# Fitting a minibinder to a Rhizobiaceae response regulator domain

The surface this binder covers, on a response regulatory domain-containing protein from Rhizobiaceae, is formed by two helices and their neighbouring loops. It mixes hydrophobic side chains with acidic and basic ones. All structures and binding effects described here come from computation, and none has been measured at the bench.

Target sequence: MGGSARKLIVVDDDPVDVRFVMRAFSDAGSMIEITHVADAELASDRLDREAFDYILLDINMPGTSGMDLLKRLRGRARTAVTPVIMLSSSSSTADVNRAYENGANAYAVKPSTLSGYRDFAEGFTRFWVDVAVSP

Starting binder, 87 residues: QNVLDFESKEEAEENLKILEELLELFKEAKKEPPSEEKAEKVKKLKQKLEILFGFLEEAVAKGIFKNKIFKKQLKKLEEEFEKEVAQ

Here is the predicted structure of the unmutated complex.
């Protein structure tokens, strides 16, 4: 029996965007098990109970923002070094810079097309899953 | 825990339902007074609709859905969307 699939948690309040992400990873043939959580506090609780290999994090969510969650996660031993990839509708330089300053490993803007989501998932898989060494 | 299974009949039917809901939101958003907020909302809804239509068209092309009723519903929604974009 081969190795276990890598675990990705997607934190995003928009279920349609999450469906695009999940479809894109499926189309890429990625060996990734995806968990979706719709808000930052639920994500925070889930990350206290379960280890994940990667975190895909939206910024703009009701209540606690993804930026605030990122800061919180970096203050915890379990998630201090877990790869966090921002996936946000915002392309503003301020949001990008703040995400990196707060410890994001990468920042991507949500694609506007299905092929864009597929390109994102393929690129993510080739680098984070196939090449990068997980902490 | 979500399991990736986007070639299932159940998943395609769920995407059709979401498509119908987004189309109604798109029609409603277009009726709002002109504003930057309206323009952004309409743009985002249009992009989501285009992505979902692409997903369902591929499911039909792969032969996942042979049901004539499903194909007719998808075509009806495509025609409605095209009319709304043209307005």

One target helix presents V16, D17, R19, F20, M22, R23 and S26, and the other presents L114, Y117 and R118. Target loops add D14, S89 and P111 to T113. The binder meets this surface with its opening loop and first two helices. Each mutant is built on, and compared with, the best design so far, called the parent.

## I51M

What I51M produces is weaker predicted binding. Binder position 51, in helix 2, nestles among target F20, S112, T113, L114 and Y117. Methionine reaches the same residues, but the binder moves, and its Q47 and I18 lose target S112 and R19 while other contacts form. The stiffer, branched isoleucine may fit this spot better, and it stays.

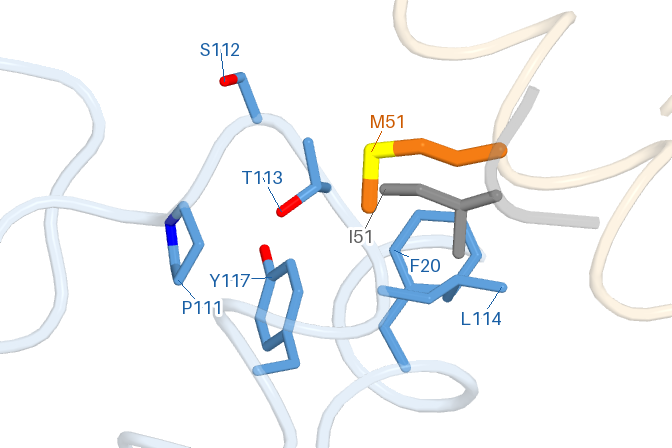
I51M beside target F20, P111 to L114 and Y117, with the old side chain in gray, the new one in orange and target residues in blue. The close-ups each come from a single predicted structure, whose polar contacts are dashed; some don't hold up in repeat predictions, and the text doesn't count them.

## F55E

Introduced into this binder, F55E is predicted to impair binding severely. The parent's F55, in helix 2, lies against target R23, whereas the mutant cannot be placed reliably on the target. Glutamate might seem a natural partner for arginine, but target F20 and L114 are also close, and burying a charge beside them is probably costly.

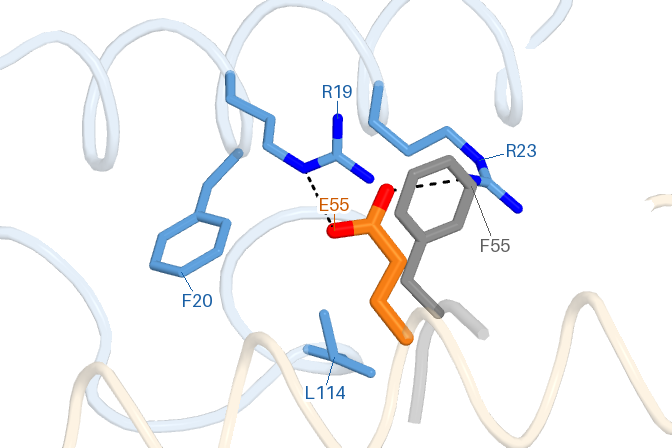
F55E with target R19, F20, R23 and L114.

## I18D

In silico, I18D should lower affinity. In binder helix 1, I18 rests against target R19. Aspartate forms a salt bridge with that arginine and touches target V16, but the binder shifts. Despite other new bridges, its E11 loses R19, its K48 loses V16 and its I51 loses L114. The added charge pair apparently does not repay the lost packing.

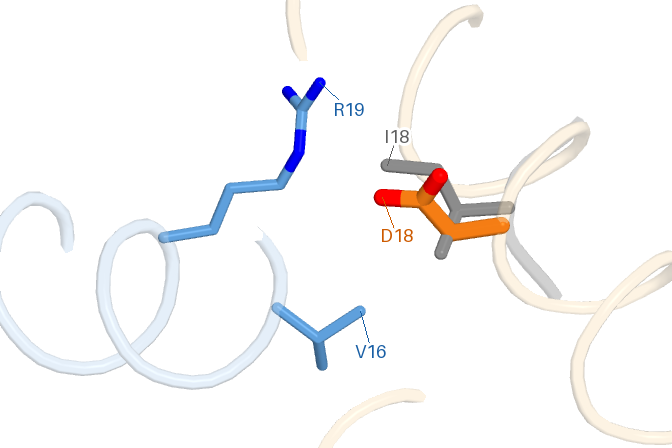
I18D with target V16 and R19.

## K48Y

Predicted binding with K48Y worsens. K48, in binder helix 2, does two jobs: its carbon chain lies along target V16 and F20, and its charged tip pairs with target D14. Tyrosine keeps the packing and hydrogen-bonds to target D14 and D17, but the binder moves and its I51 leaves target L114. A neutral hydroxyl seems an incomplete substitute for the charge.

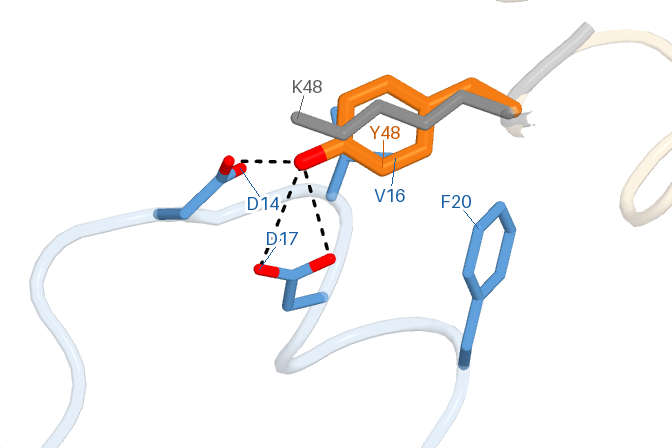
K48Y with target D14, V16, D17 and F20.

## Q1F and K48V

Together, Q1F and K48V produce much weaker predicted binding, with no dependable arrangement of the complex. The parent's Q1, at the start of the opening loop, only grazes target T35. Valine at binder position 48 is short and cannot form the salt bridge to target D14. That is the likelier cause, although the swaps are not separated.

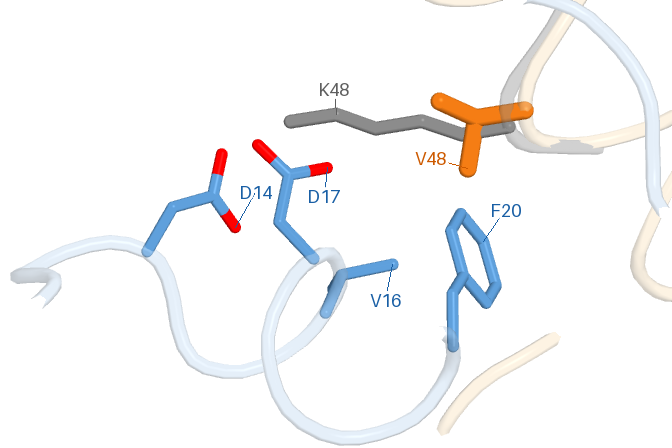
K48V laid onto the parent's pose, with target D14, V16, D17 and F20.

## E58K and E82K

Introduced together, E58K and E82K are expected to impair binding. E58, in binder helix 2, bridges to target R23 and R118, though it also lies near the acidic target D27. Lysine loses both bridges and brings a positive charge close to R118, and the binder shifts. Binder position 82, in helix 3, makes no lasting contact in either form, so suspicion falls mainly on E58K.

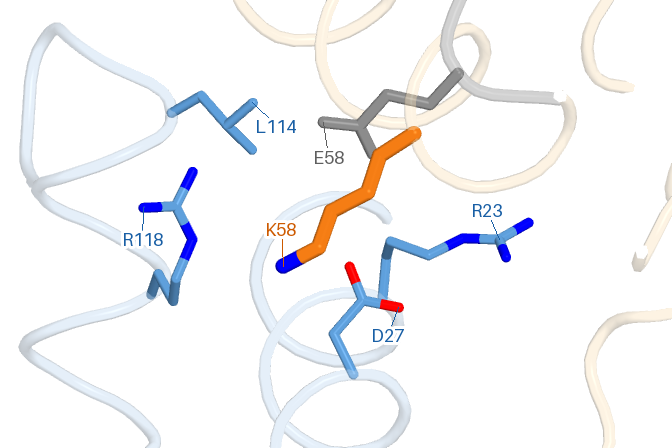
E58K with target R23, D27, L114 and R118.

## K48L

In silico, K48L should lower affinity sharply. The mutant has no reliable placement on the target. Leucine could in principle cover target V16 and F20, but it offers nothing to target D14. This swap stands alone, and its contrast with tyrosine suggests that binder position 48 needs a polar tip as well as a hydrophobic stem.

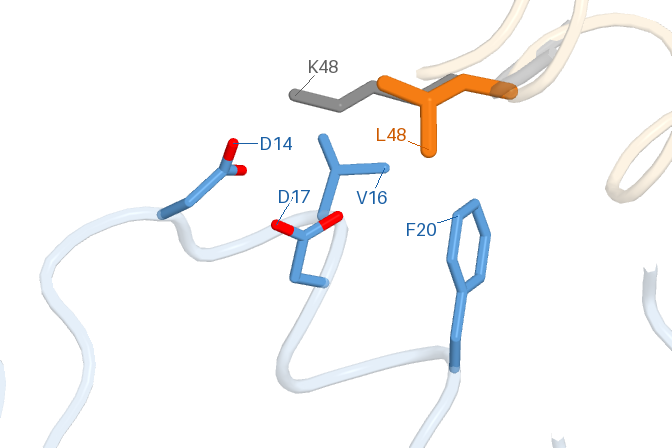
K48L laid onto the parent's pose, with target D14, V16, D17 and F20.

## Q1N, L4T and K48I

Predicted binding with Q1N, L4T and K48I worsens greatly, and the binder's position becomes uncertain. In the opening loop, Q1N shortens a marginal side chain, and L4T replaces a leucine that touches target M22. K48I removes the charge facing target D14. The result resembles K48L, but the loop swaps may contribute.

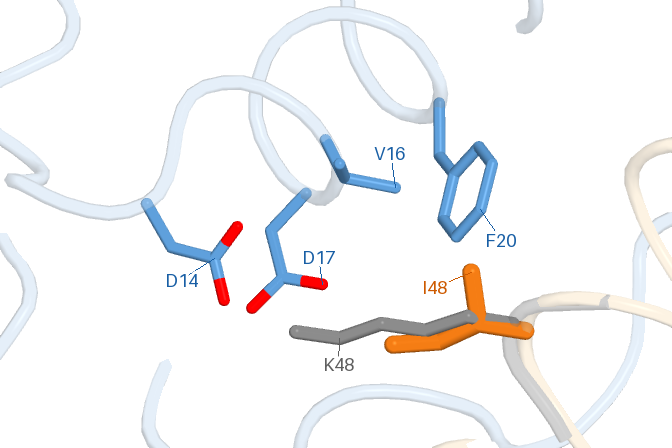
K48I laid onto the parent's pose, with target D14, V16, D17 and F20.

## L52M

What L52M produces is essentially unaltered predicted binding. Leucine and methionine both lean on target F20 from binder helix 2, so either hydrophobic shape seems adequate here. With no clear gain, the parent keeps L52.

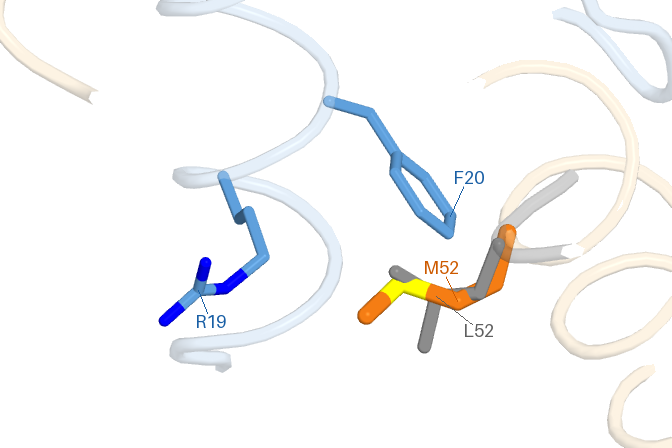
L52M with target R19 and F20.

## E14R and K48F

Introduced together, E14R and K48F are predicted to impair binding heavily, leaving no trustworthy model of the complex. Binder E14, in helix 1, brushes target R19, where an arginine could be repelled. Phenylalanine at binder position 48 lacks the hydroxyl that lets tyrosine bond to target D14 and D17. Either swap could be responsible.

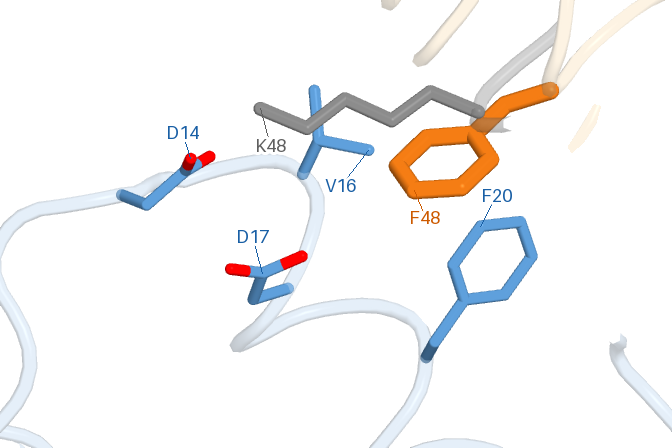
K48F with target D14, V16, D17 and F20.

## K48E and I51V

In silico, K48E with I51V should lower affinity steeply. Again the binder cannot be located with confidence. Glutamate would face target D14 with a like charge, while valine would offer less surface to target F20 and L114. Both helix 2 swaps are plausible liabilities, and their shares are unknown.

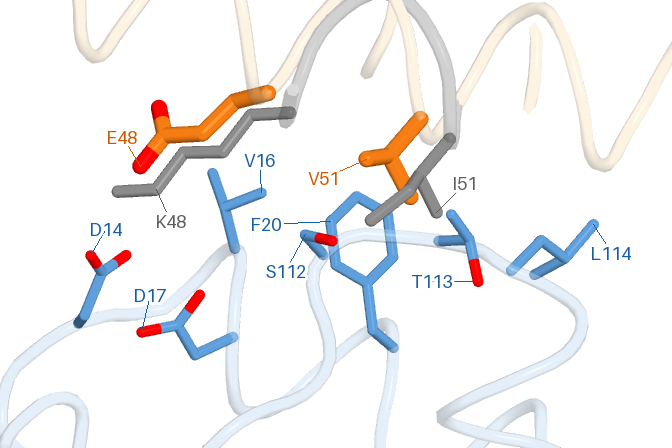
K48E and I51V with target D14, V16, D17, F20, S112, T113 and L114.

## F55M

Predicted binding with F55M improves greatly. Phenylalanine contacts only target R23, while methionine keeps that contact and adds target F20 and L114. Its flexible, nonpolar chain can probably settle where a rigid ring cannot. Together with F55E, this suggests that the site favors an adaptable hydrophobic residue. This mutant becomes the parent.

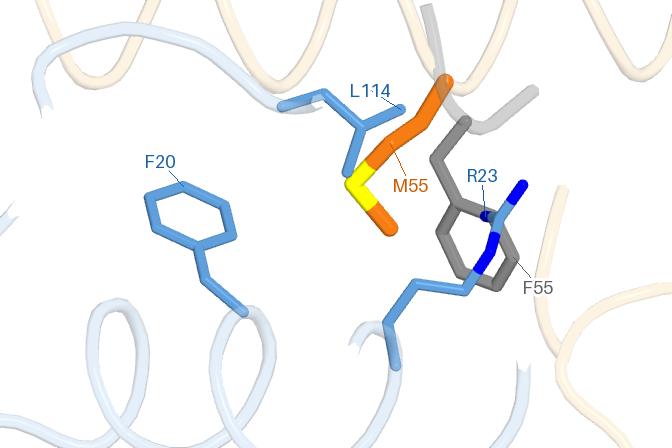
F55M with target F20, R23 and L114.

## Q1N and E58P

What Q1N and E58P produce is far weaker predicted binding. Binder position 1 stays clear of the target before and after. Proline at 58 loses the bridges to target R23 and R118 and may also distort helix 2, making it the probable cause. A new bridge from binder E14 to target R19 does not compensate.

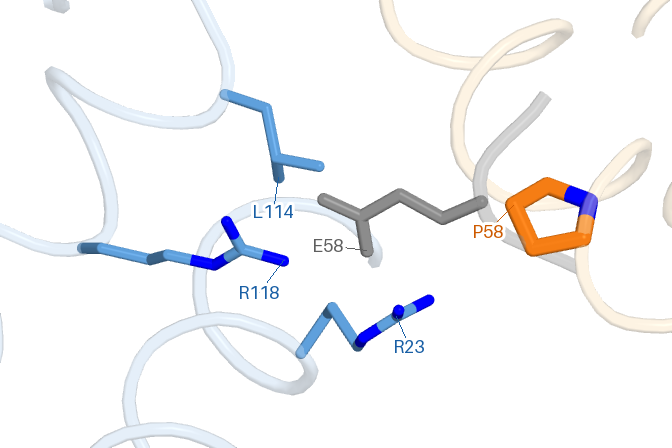
E58P with target R23, L114 and R118.

## E40K

Introduced into this binder, E40K has no appreciable predicted effect on binding. Neither side chain at this helix 2 position keeps contact with the target, which probably explains why a full charge reversal matters so little. The swap is not kept.

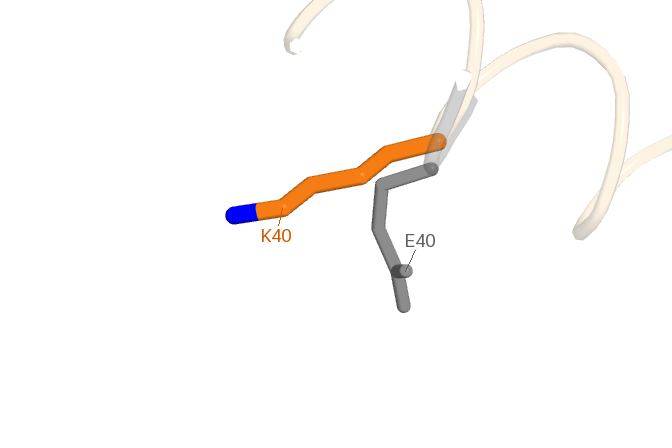
E40K, with no target residue close enough to draw.

## Q1S

In silico, Q1S should leave affinity about the same. Neither glutamine nor serine holds on to the target from the tip of the opening loop. This hints that the binder's first residue matters little in the earlier combinations, though those use other side chains. The parent is unchanged.

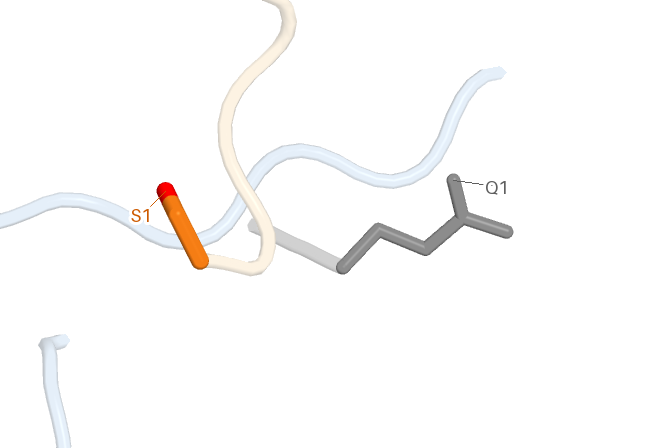
Q1S, with the old binder laid onto the new pose and no target residue close enough to draw.

## E58D

Predicted binding with E58D worsens. Aspartate still bridges to target R23 and R118, so the contacts alone do not explain the loss. Its shorter reach may strain those bridges, and it is generally less suited to helices than glutamate. Binder E58 stays.

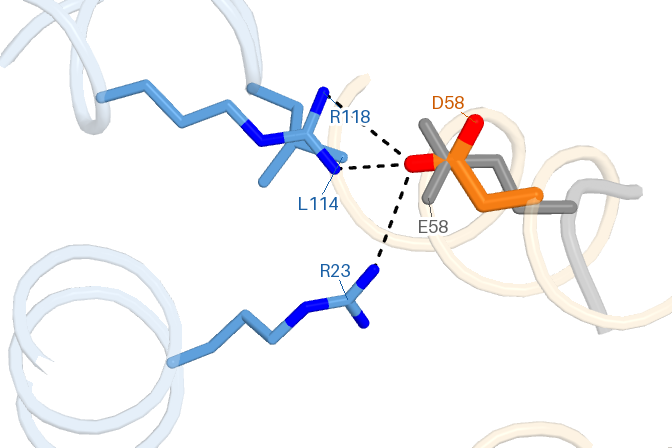
E58D with target R23, L114 and R118.

## L4P, F6Y and K44R

What L4P, F6Y and K44R produce together is tighter predicted binding. In the binder's opening loop, proline gives up a faint contact with target S26, while tyrosine keeps phenylalanine's place against target M22, R23 and S26. In helix 2, K44 hydrogen-bonds to target S89. Arginine rests against that serine and adds a salt bridge to target D17, though it also nears the positive target K110.

The bridge could help, as could a stiffer loop, but no swap is isolated. All three pass into the new parent.

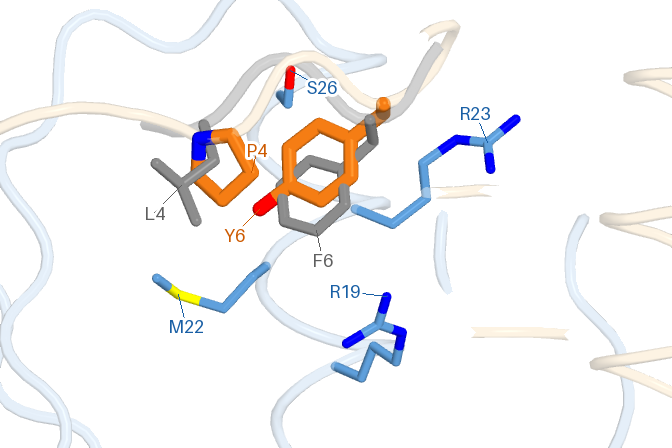
L4P and F6Y with target R19, M22, R23 and S26.

## N15D

Introduced into this binder, N15D is expected to impair binding. In helix 1, the hydrogen bond from N15 to target R19 becomes a salt bridge, but binder Y6 loses target M22, R23 and S26. As with I18D, a new charge pair with R19 comes with lost packing elsewhere, which may outweigh it. N15 stays.

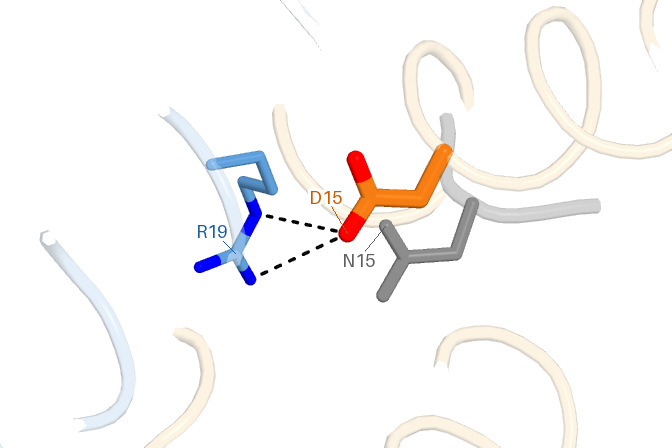
N15D with target R19.

## E7G and G54A

In silico, E7G with G54A should raise affinity. Neither original residue keeps contact with the target. Alanine, in binder helix 2, now reaches target L114 with its methyl group and may also steady the helix. Glycine, in the opening loop, just skims target R23, and binder E11 switches its salt bridge from target R19 to R23. Either swap could account for the gain, and both are kept.

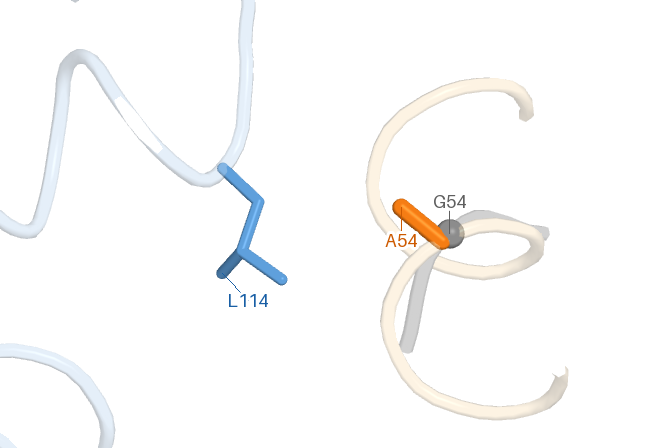
G54A with target L114.

## The resulting design

The best design carries L4P, F6Y, E7G, K44R, G54A and F55M. It is predicted to bind far better than the starting binder, with a confidently modelled interface.

Final sequence: QNVPDYGSKEEAEENLKILEELLELFKEAKKEPPSEEKAEKVKRLKQKLEILFAMLEEAVAKGIFKNKIFKKQLKKLEEEFEKEVAQ

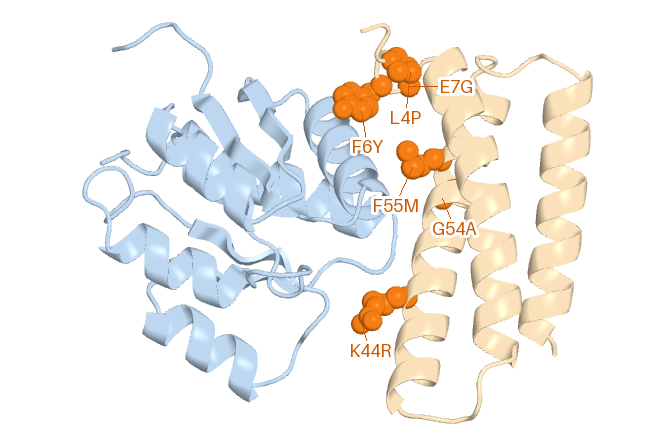
The whole final complex, with the target in pale blue, the binder in pale orange and the side chains that differ from the start as orange spheres.

## What this target wants from a binder

The predictions favor a hydrophobic center on binder helix 2, covering target F20 and L114. Isoleucine is preferred to methionine at position 51, leucine or methionine serves at 52, and methionine at 55 gives the clearest single gain. Alanine at 54 extends this patch, although its benefit is seen only alongside E7G.

Around that center, the predictions favor long charged side chains. Binder K48 lies across target V16 and F20 to reach D14, and binder E58 spans target R23 and R118. Every mutant that replaces either residue fares worse. Binder R44 touches target S89, but its bridge to target D17 is absent from the final model, so that pairing is less secure.

On the binder's other flank, the models retain an aromatic residue at 6 against target M22, R23 and S26, and L22 against target V16. Binder E11 pairs with target R23, while binder E14, N15 and I18 surround target R19. Binder positions 1 and 40 tolerate the single swaps tried.

The predictions argue against a purely hydrophobic residue at binder position 48, glutamate at 55, and shortening or removing the acid at 58. They also disfavor aspartate at 15 or 18, where a new salt bridge comes with a loss of existing packing.